Designing a minibinder against an NlpC/P60 domain protein

The target is an NlpC/P60 domain-containing protein from Sphingomonadales. Its site is built mostly from loops and strands, with several arginines alongside aromatic and small nonpolar residues.

Target sequence: MSVVAAAALRAVGTRFRLHGRGADGLDCVGLVALALQAGGHRGVVPTGYALRGGDVAMLDRMLVRVVGAAEPGDVLLMAVGPGQFHLGIRTAGGFVHADAGLRRVVERPGMPPWPLIGVWRMET

Starting binder, 63 residues: MDAELMAEVEKRGLTGKTATYEPFTEPQDNKEYVDILFEDGEHIVAPASEFEEFVRRYKIRIR

Predicted complex (target, then binder):
């Protein structure tokens, strides 16, 4: 099992917190940062709106762009509206993301219902 | 007002506490929320449309 996917799954139930980066609360960027760090990523994960603004170049600098199908542990960038983007972590059963409306991190079964802009994977 | 929000406030004892807040639009659902941070480190997210009533009902002191 992917260490990144396992970390994302362990974060399910964590409360949503804008700018949250720890066990007391996470947003979508914080969830991805926490999961990647558990997988051994040592670089800076941006904390601002750049990733939520769809900064593909930033993801390309941090991770490897996936050409094929998403696999557990992959970072998903999703287009959720005009100029609006969301992040998640692929799992075997679906994907994990931070949901402000539900006030917590959840796993949603299946692939995201929004168009994928891209999929990224941590170098191993 | 959202019953889950009211239950959370009551369970966590947030009535009468001092807080700061930050409005935001969640891209996933394109809805407006307020992230509320209480003086003791507790936090909660409320729909923006319910924020004023929430503050009034639970006597939250905004700083």
């Amino acid at each position: 099992m992917s260490v990144v996917a396992a970390a994302a799954l362990r974060a399910v139930g964590t409360r949503f917190r804008l700018h949250g980066r720890g066990a007391d609360g996470l947003d979508c960027v914080g969830l991805v940062a926490l999961a990647l760090q558990a997988g051994g990523h040592r670089g800076v994960v941006p904390t601002g709106y750049a990733l939520r603004g769809g900064d593909v170049a930033m993801l390309d600098r941090m991770l490897v762009r996936v050409v094929g199908a998403a696999e557990p542990g992959d970072v998903l960038l999703m287009a959720v509206g005009p100029g609006q983007f969301h992040l998640g972590i692929r799992t075997a059963g679906g994907f994990v993301h931070a949901d402000a409306g539900l006030r917590r991190v959840v796993e949603r079964p299946g692939m995201p219902p929004w168009p994928l802009i891209g999929v990224w994977r941590m170098e191993t | 007002m959202d019953a889950e929000l009211m239950a959370e406030v009551e369970k966590r004892g947030l009535t009468g506490k001092t807080a700061t807040y930050e409005p935001f639009t969640e891209p996933q659902d394109n809805k407006e929320y307020v992230d509320i941070l209480f003086e003791d480190g507790e936090h909660i997210v409320a729909p923006a449309s319910e924020f004023e009533e929430f503050v009034r009902r639970y006597k939250i002191r905004i700083r």

All structures here are models, and the effects on binding are estimates that no experiment has tested.

The first mutant has asparagine in place of the binder's Arg12, glutamine in place of Pro27 and of His43, and tryptophan in place of Pro47. It underperforms the starting baseline in silico. Pro27 had rested on the target's Arg52 and Gln84, and His43 on its Arg17, but the mutant cannot be placed reliably, so the cause stays open.

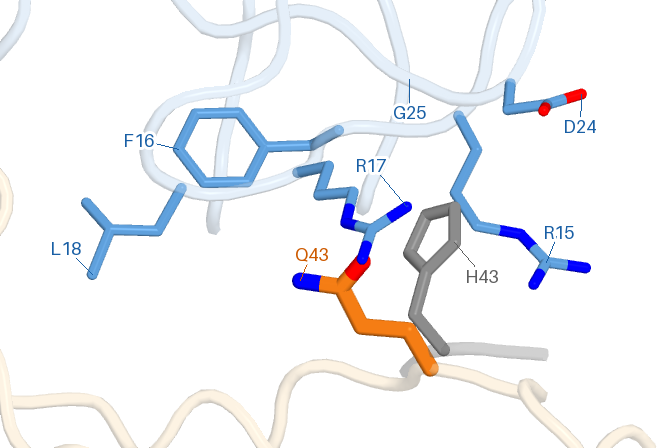
Glutamine (orange) in place of His43 (gray), with target residues including Arg17 and Asp24 in blue. Dashes in these pictures mark polar contacts in a single prediction; the text follows the consensus of the predictions, so the two can differ.

With asparagine alone in place of His43, predicted binding is improved. On the binder's third strand, histidine lay against target Arg17 and hydrogen-bonded to the Asp24 backbone. The smaller amide instead bonds to the target's Phe16 backbone and Arg17, while binder Asp35 and Gly41 gain bonds to the same loop, suggesting a closer fit. This becomes the baseline.

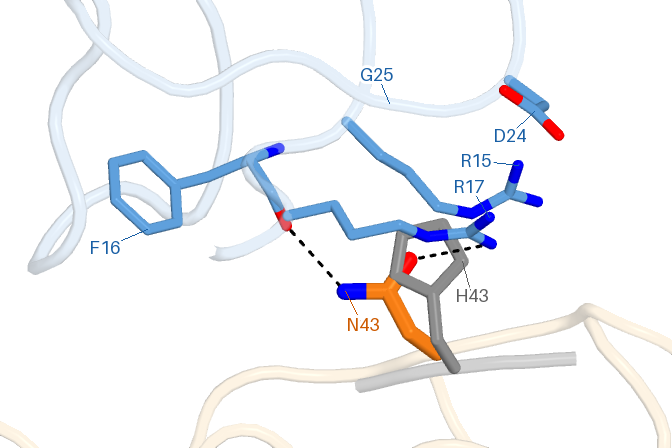
Asparagine in place of His43, beside target Phe16, Arg17 and Asp24.

Proline in place of Gln28 leaves predicted affinity essentially unchanged. This loop position gives up hydrogen bonds to target His97 and Asp99, and its ring settles against Val80, His86, His97 and Trp114. The trade appears even, and the swap is not kept.

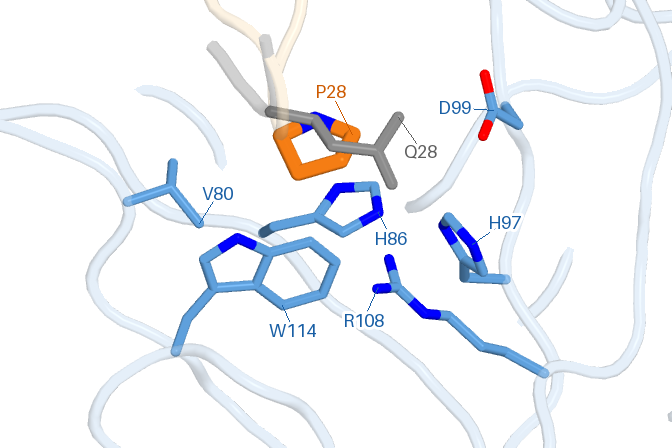
Proline in place of Gln28, among target His86, His97 and Trp114.

Next, methionine in place of Arg12 accompanies proline in place of Gln28, and the pair is superior by the score. Methionine, on the first helix, still touches target Arg15 but no longer holds a positive charge beside it. Since proline alone was neutral, relief of that repulsion is the likely gain, though the swaps may cooperate. Both are kept.

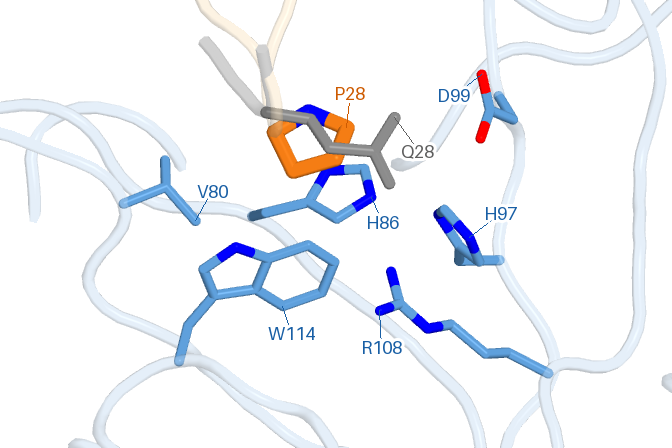
Proline in place of Gln28, near target Val80, His97 and Trp114.

With lysine in place of Leu5 and serine in place of Asn30, predicted affinity is much lower. No trustworthy complex emerges. Leu5 had leaned on target Arg103, which might repel lysine, and serine may be too short for Asn30's hydrogen bond to the target's Val80 backbone.

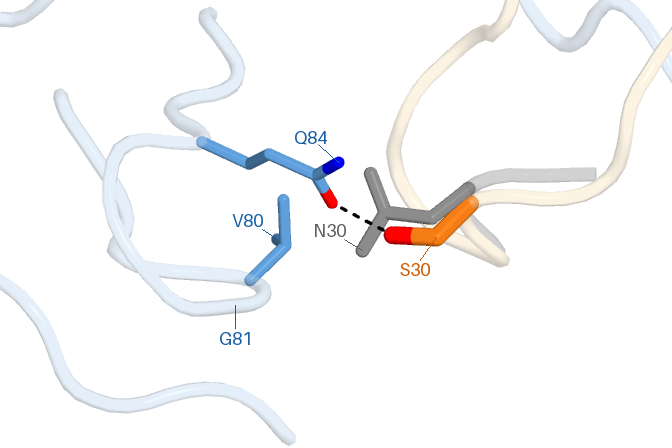
Serine in place of Asn30, near target Val80, Gly81 and Gln84.

A mutant with alanine in place of Val9, leucine in place of Met12, serine in place of Glu26 and glutamate in place of Leu37 outperforms the baseline in silico. On the second strand, where leucine had no lasting partner, Glu37 forms a salt bridge with target Arg17. That may outweigh losing Glu26's bridge to target Arg52, although no swap is isolated. Leu12 only grazes target Arg15, and position 9 stays off the interface. All four carry forward.

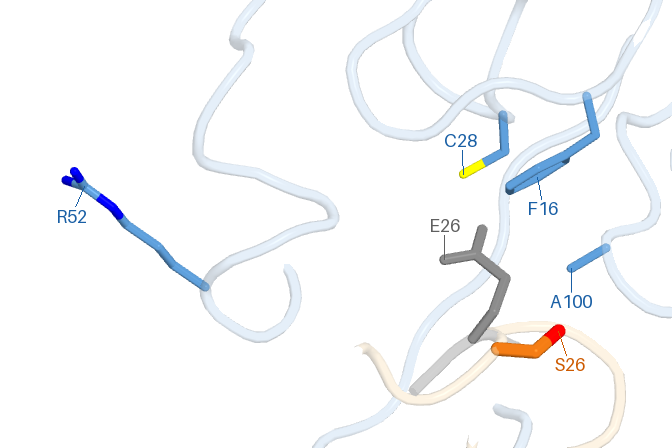
Serine in place of Glu26, with target Phe16, Arg52 and Ala100.

Tyrosine in place of both Leu5 and Phe24, alanine in place of Glu42 and lysine in place of Ala46 sharply reduce predicted binding. The binder's position becomes uncertain. Alanine cannot keep Glu42's salt bridge to target Arg15, and a hydroxyl may ill suit Phe24's nonpolar seat on target Phe16, Leu18 and Ala100, but any of the four could be responsible.

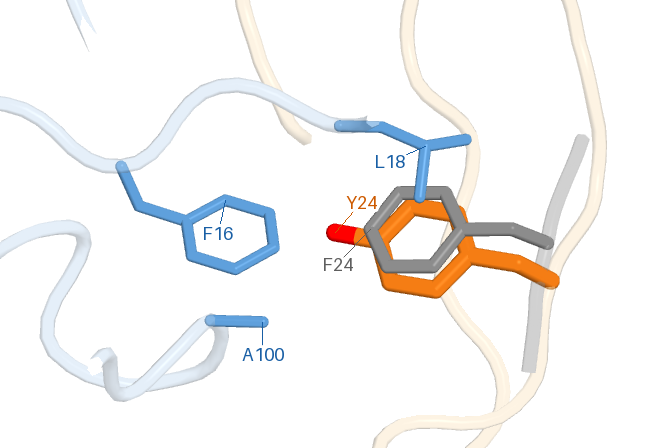
Tyrosine in place of Phe24, by target Phe16, Leu18 and Ala100.

Asparagine in place of Pro28, with aspartate in place of Ile44, is far inferior by the score. Pro28 had nestled against target His86, His97 and Trp114, whereas Ile44 hardly met the target, so a charge there might disturb the binder's own fold. Without a dependable model, these possibilities cannot be separated.

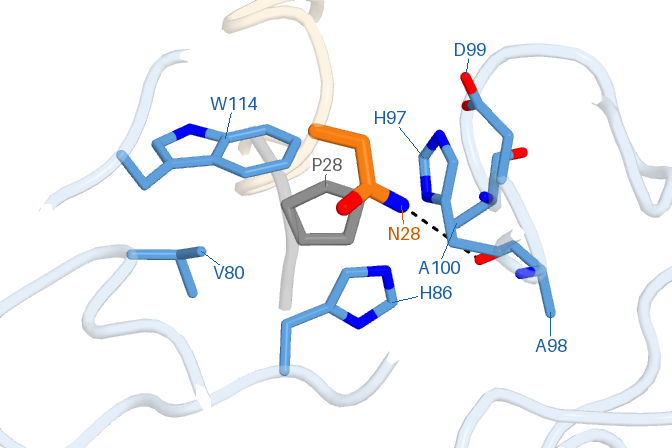
Asparagine in place of Pro28, with target His86, His97 and Trp114.

Predicted binding is about the same with aspartate in place of Glu39. Neither acid engages the target from this loop. Binder Glu8 loses its bridge to target Arg15 at no evident cost, and the baseline stands.

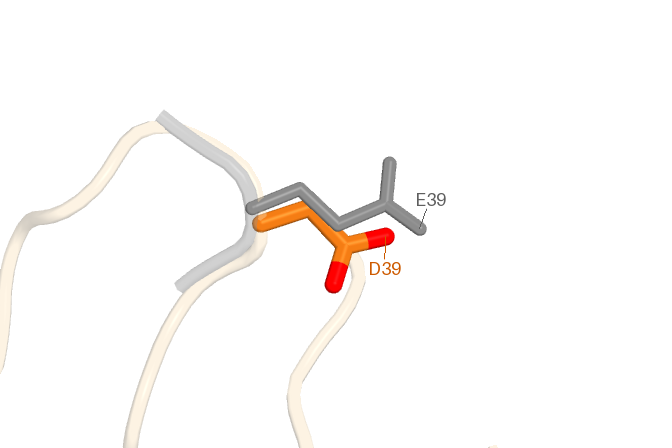
Aspartate in place of Glu39, with no target residue close enough to show.

Restoring glutamine in place of Pro28 and histidine in place of Asn43 lowers predicted affinity. Glutamine keeps proline's neighbors, but the backbone hydrogen bond to target Trp114 goes. Histidine reaches the target backbone at Phe16 and Asp24 yet lacks asparagine's bond to Arg17. Either loss could matter.

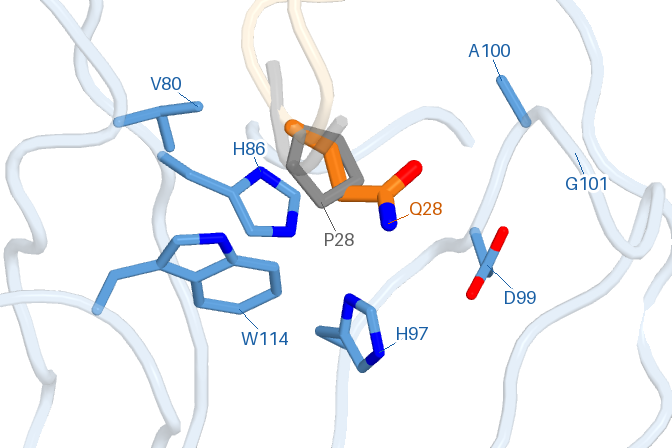
Glutamine in place of Pro28, beside target His86, His97 and Trp114.

The mutant with glutamate in place of both Asn43 and Ser49 underperforms badly in silico. Glu43 forms a salt bridge with target Arg17, but binder Glu37 loses its own, and the bond to the target's Phe16 backbone disappears. Position 49, on the second helix, remains outside the interface.

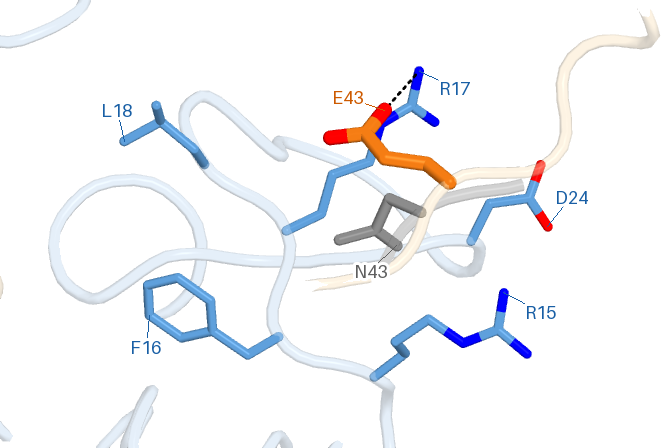
Glutamate in place of Asn43, near target Arg15, Phe16 and Arg17.

With glutamine in place of Pro28, arginine in place of Glu37, glutamate in place of Asn43 and valine in place of Ile44, predicted binding is greatly reduced. Arg37 would turn a salt bridge with target Arg17 into a meeting of like charges, but with four swaps and no credible bound arrangement, that is only one suspect.

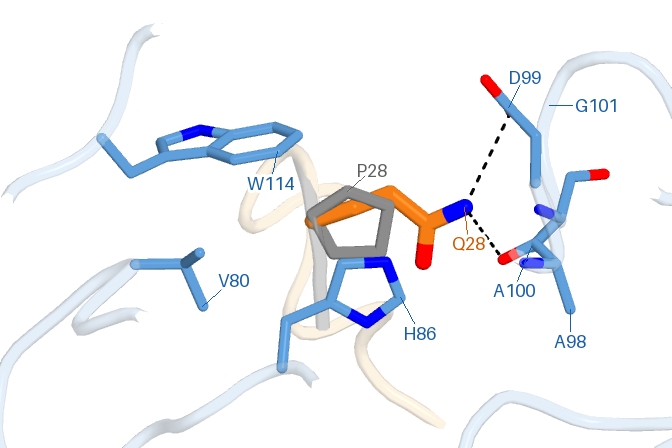
Glutamine in place of Pro28, with target Val80, His86 and Trp114.

Leucine in place of Val45 is markedly inferior by the score. This third-strand residue keeps its contact with target Phe16 and its backbone bond to Arg103, and now also presses on Ala100 and Arg103. The contacts do not explain the drop; perhaps the compact, beta-branched valine simply suits this strand better.

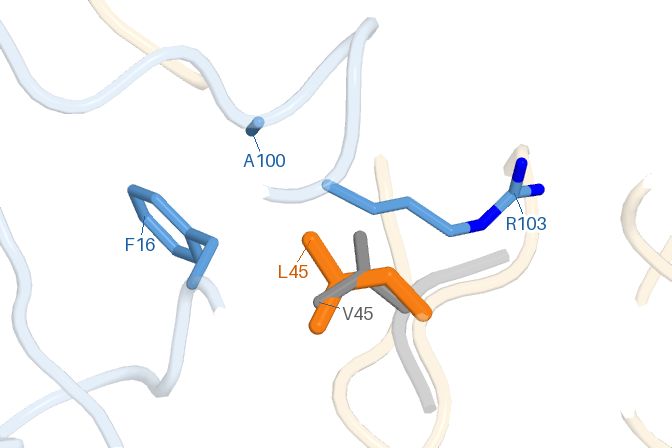
Leucine in place of Val45, by target Phe16, Ala100 and Arg103.

Predicted affinity is lower with aspartate in place of Thr25 and tryptophan in place of Asn43. The indole spreads over target Arg15, Arg17 and Gly25 without asparagine's bonds to Phe16 and Arg17, and binder Gly41 also loses its bond to Arg17. Bulk seems a poor substitute, although Asp25, at the interface's edge, may contribute.

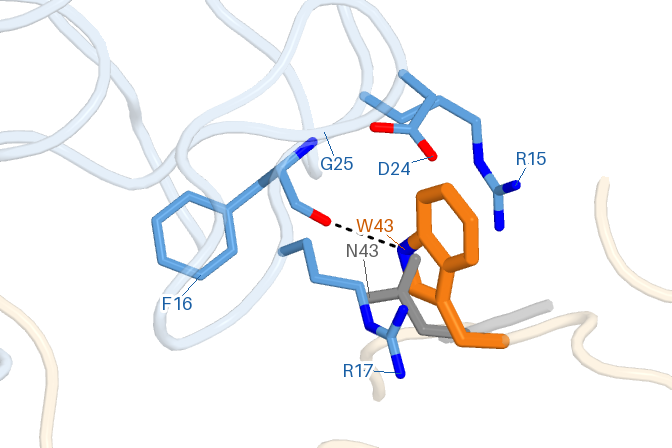
Tryptophan in place of Asn43, with target Arg15, Arg17 and Gly25.

On its own, glutamate in place of Asn43 strongly reduces predicted binding. Again the bond to the target's Phe16 backbone is lost, and Glu43 pairs with target Arg17 at the expense of binder Glu37. The two acids apparently compete for one partner, and this swap suffices to explain the earlier drop alongside Glu49.

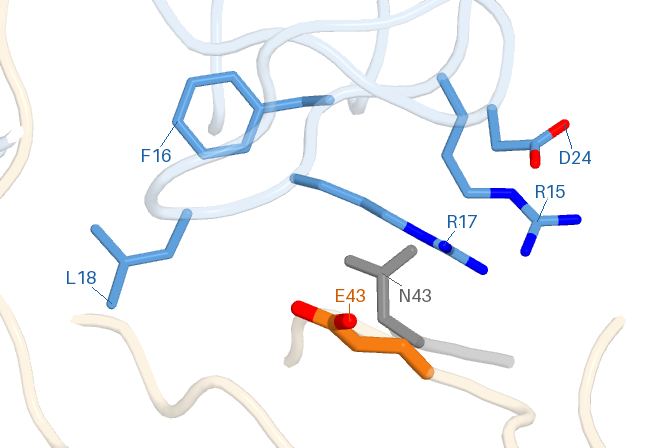
Glutamate in place of Asn43, beside target Phe16, Arg17 and Leu18.

Valine in place of both Thr25 and Ala46 outperforms the baseline in silico. Direct contacts say little, since Val25 just brushes target Tyr49 and Val46 has no persistent partner. Nearby, binder Ser26 gains a hydrogen bond to target Tyr49 and binder Pro27 meets target Phe85, while the bonds to target Arg103 rearrange. Valine favors strands, so either swap may steady the sheet. Both are kept.

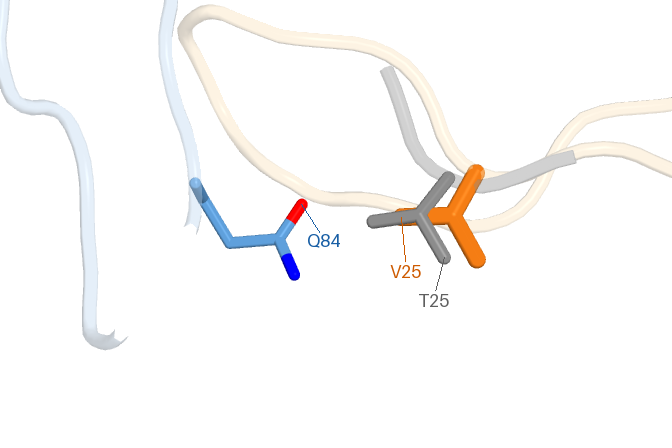
Valine in place of Thr25, near target Gln84.

That mutant is the best overall, with predicted binding far better than at the start. It carries Ala9, Leu12, Val25, Ser26, Pro28, Glu37, Asn43 and Val46, and its interface is modeled with confidence.

Final binder: MDAELMAEAEKLGLTGKTATYEPFVSPPDNKEYVDIEFEDGENIVVPASEFEEFVRRYKIRIR

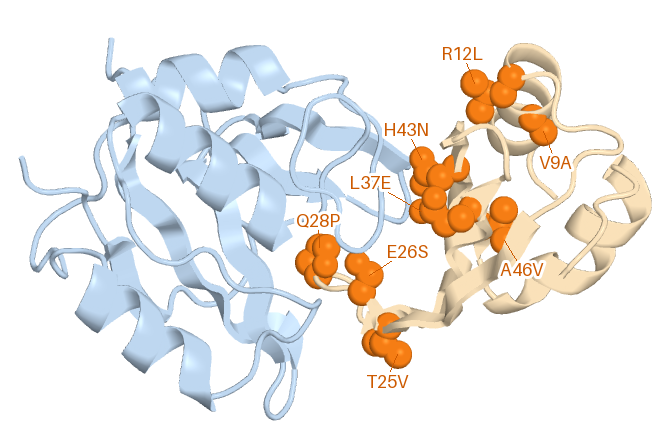
The final complex, with the target pale blue, the binder pale orange and side chains that differ from the start as orange spheres.

The predictions favor a binder that meets the target's Arg15 to His19 loop with well-placed polar groups: asparagine at 43 for the Phe16 backbone and Arg17, glutamates at 37 and 42 for Arg17 and Arg15, and an uncharged residue at 12. Nonpolar contact comes from binder Phe24 and Val45 on target Phe16, and from prolines at 27 and 28 among the target's aromatic rings, though Pro28 alone brings no gain. Leu5 against target Arg103, Asn30 bonded to the target's Val80 backbone and the pair of valines at 25 and 46 complete the favored design.

The predictions most clearly disfavor glutamate at 43 and leucine at 45. Histidine at 43 also trails asparagine, while tryptophan there and new positive charges facing the target's arginines look unfavorable, on the weaker evidence of combined swaps.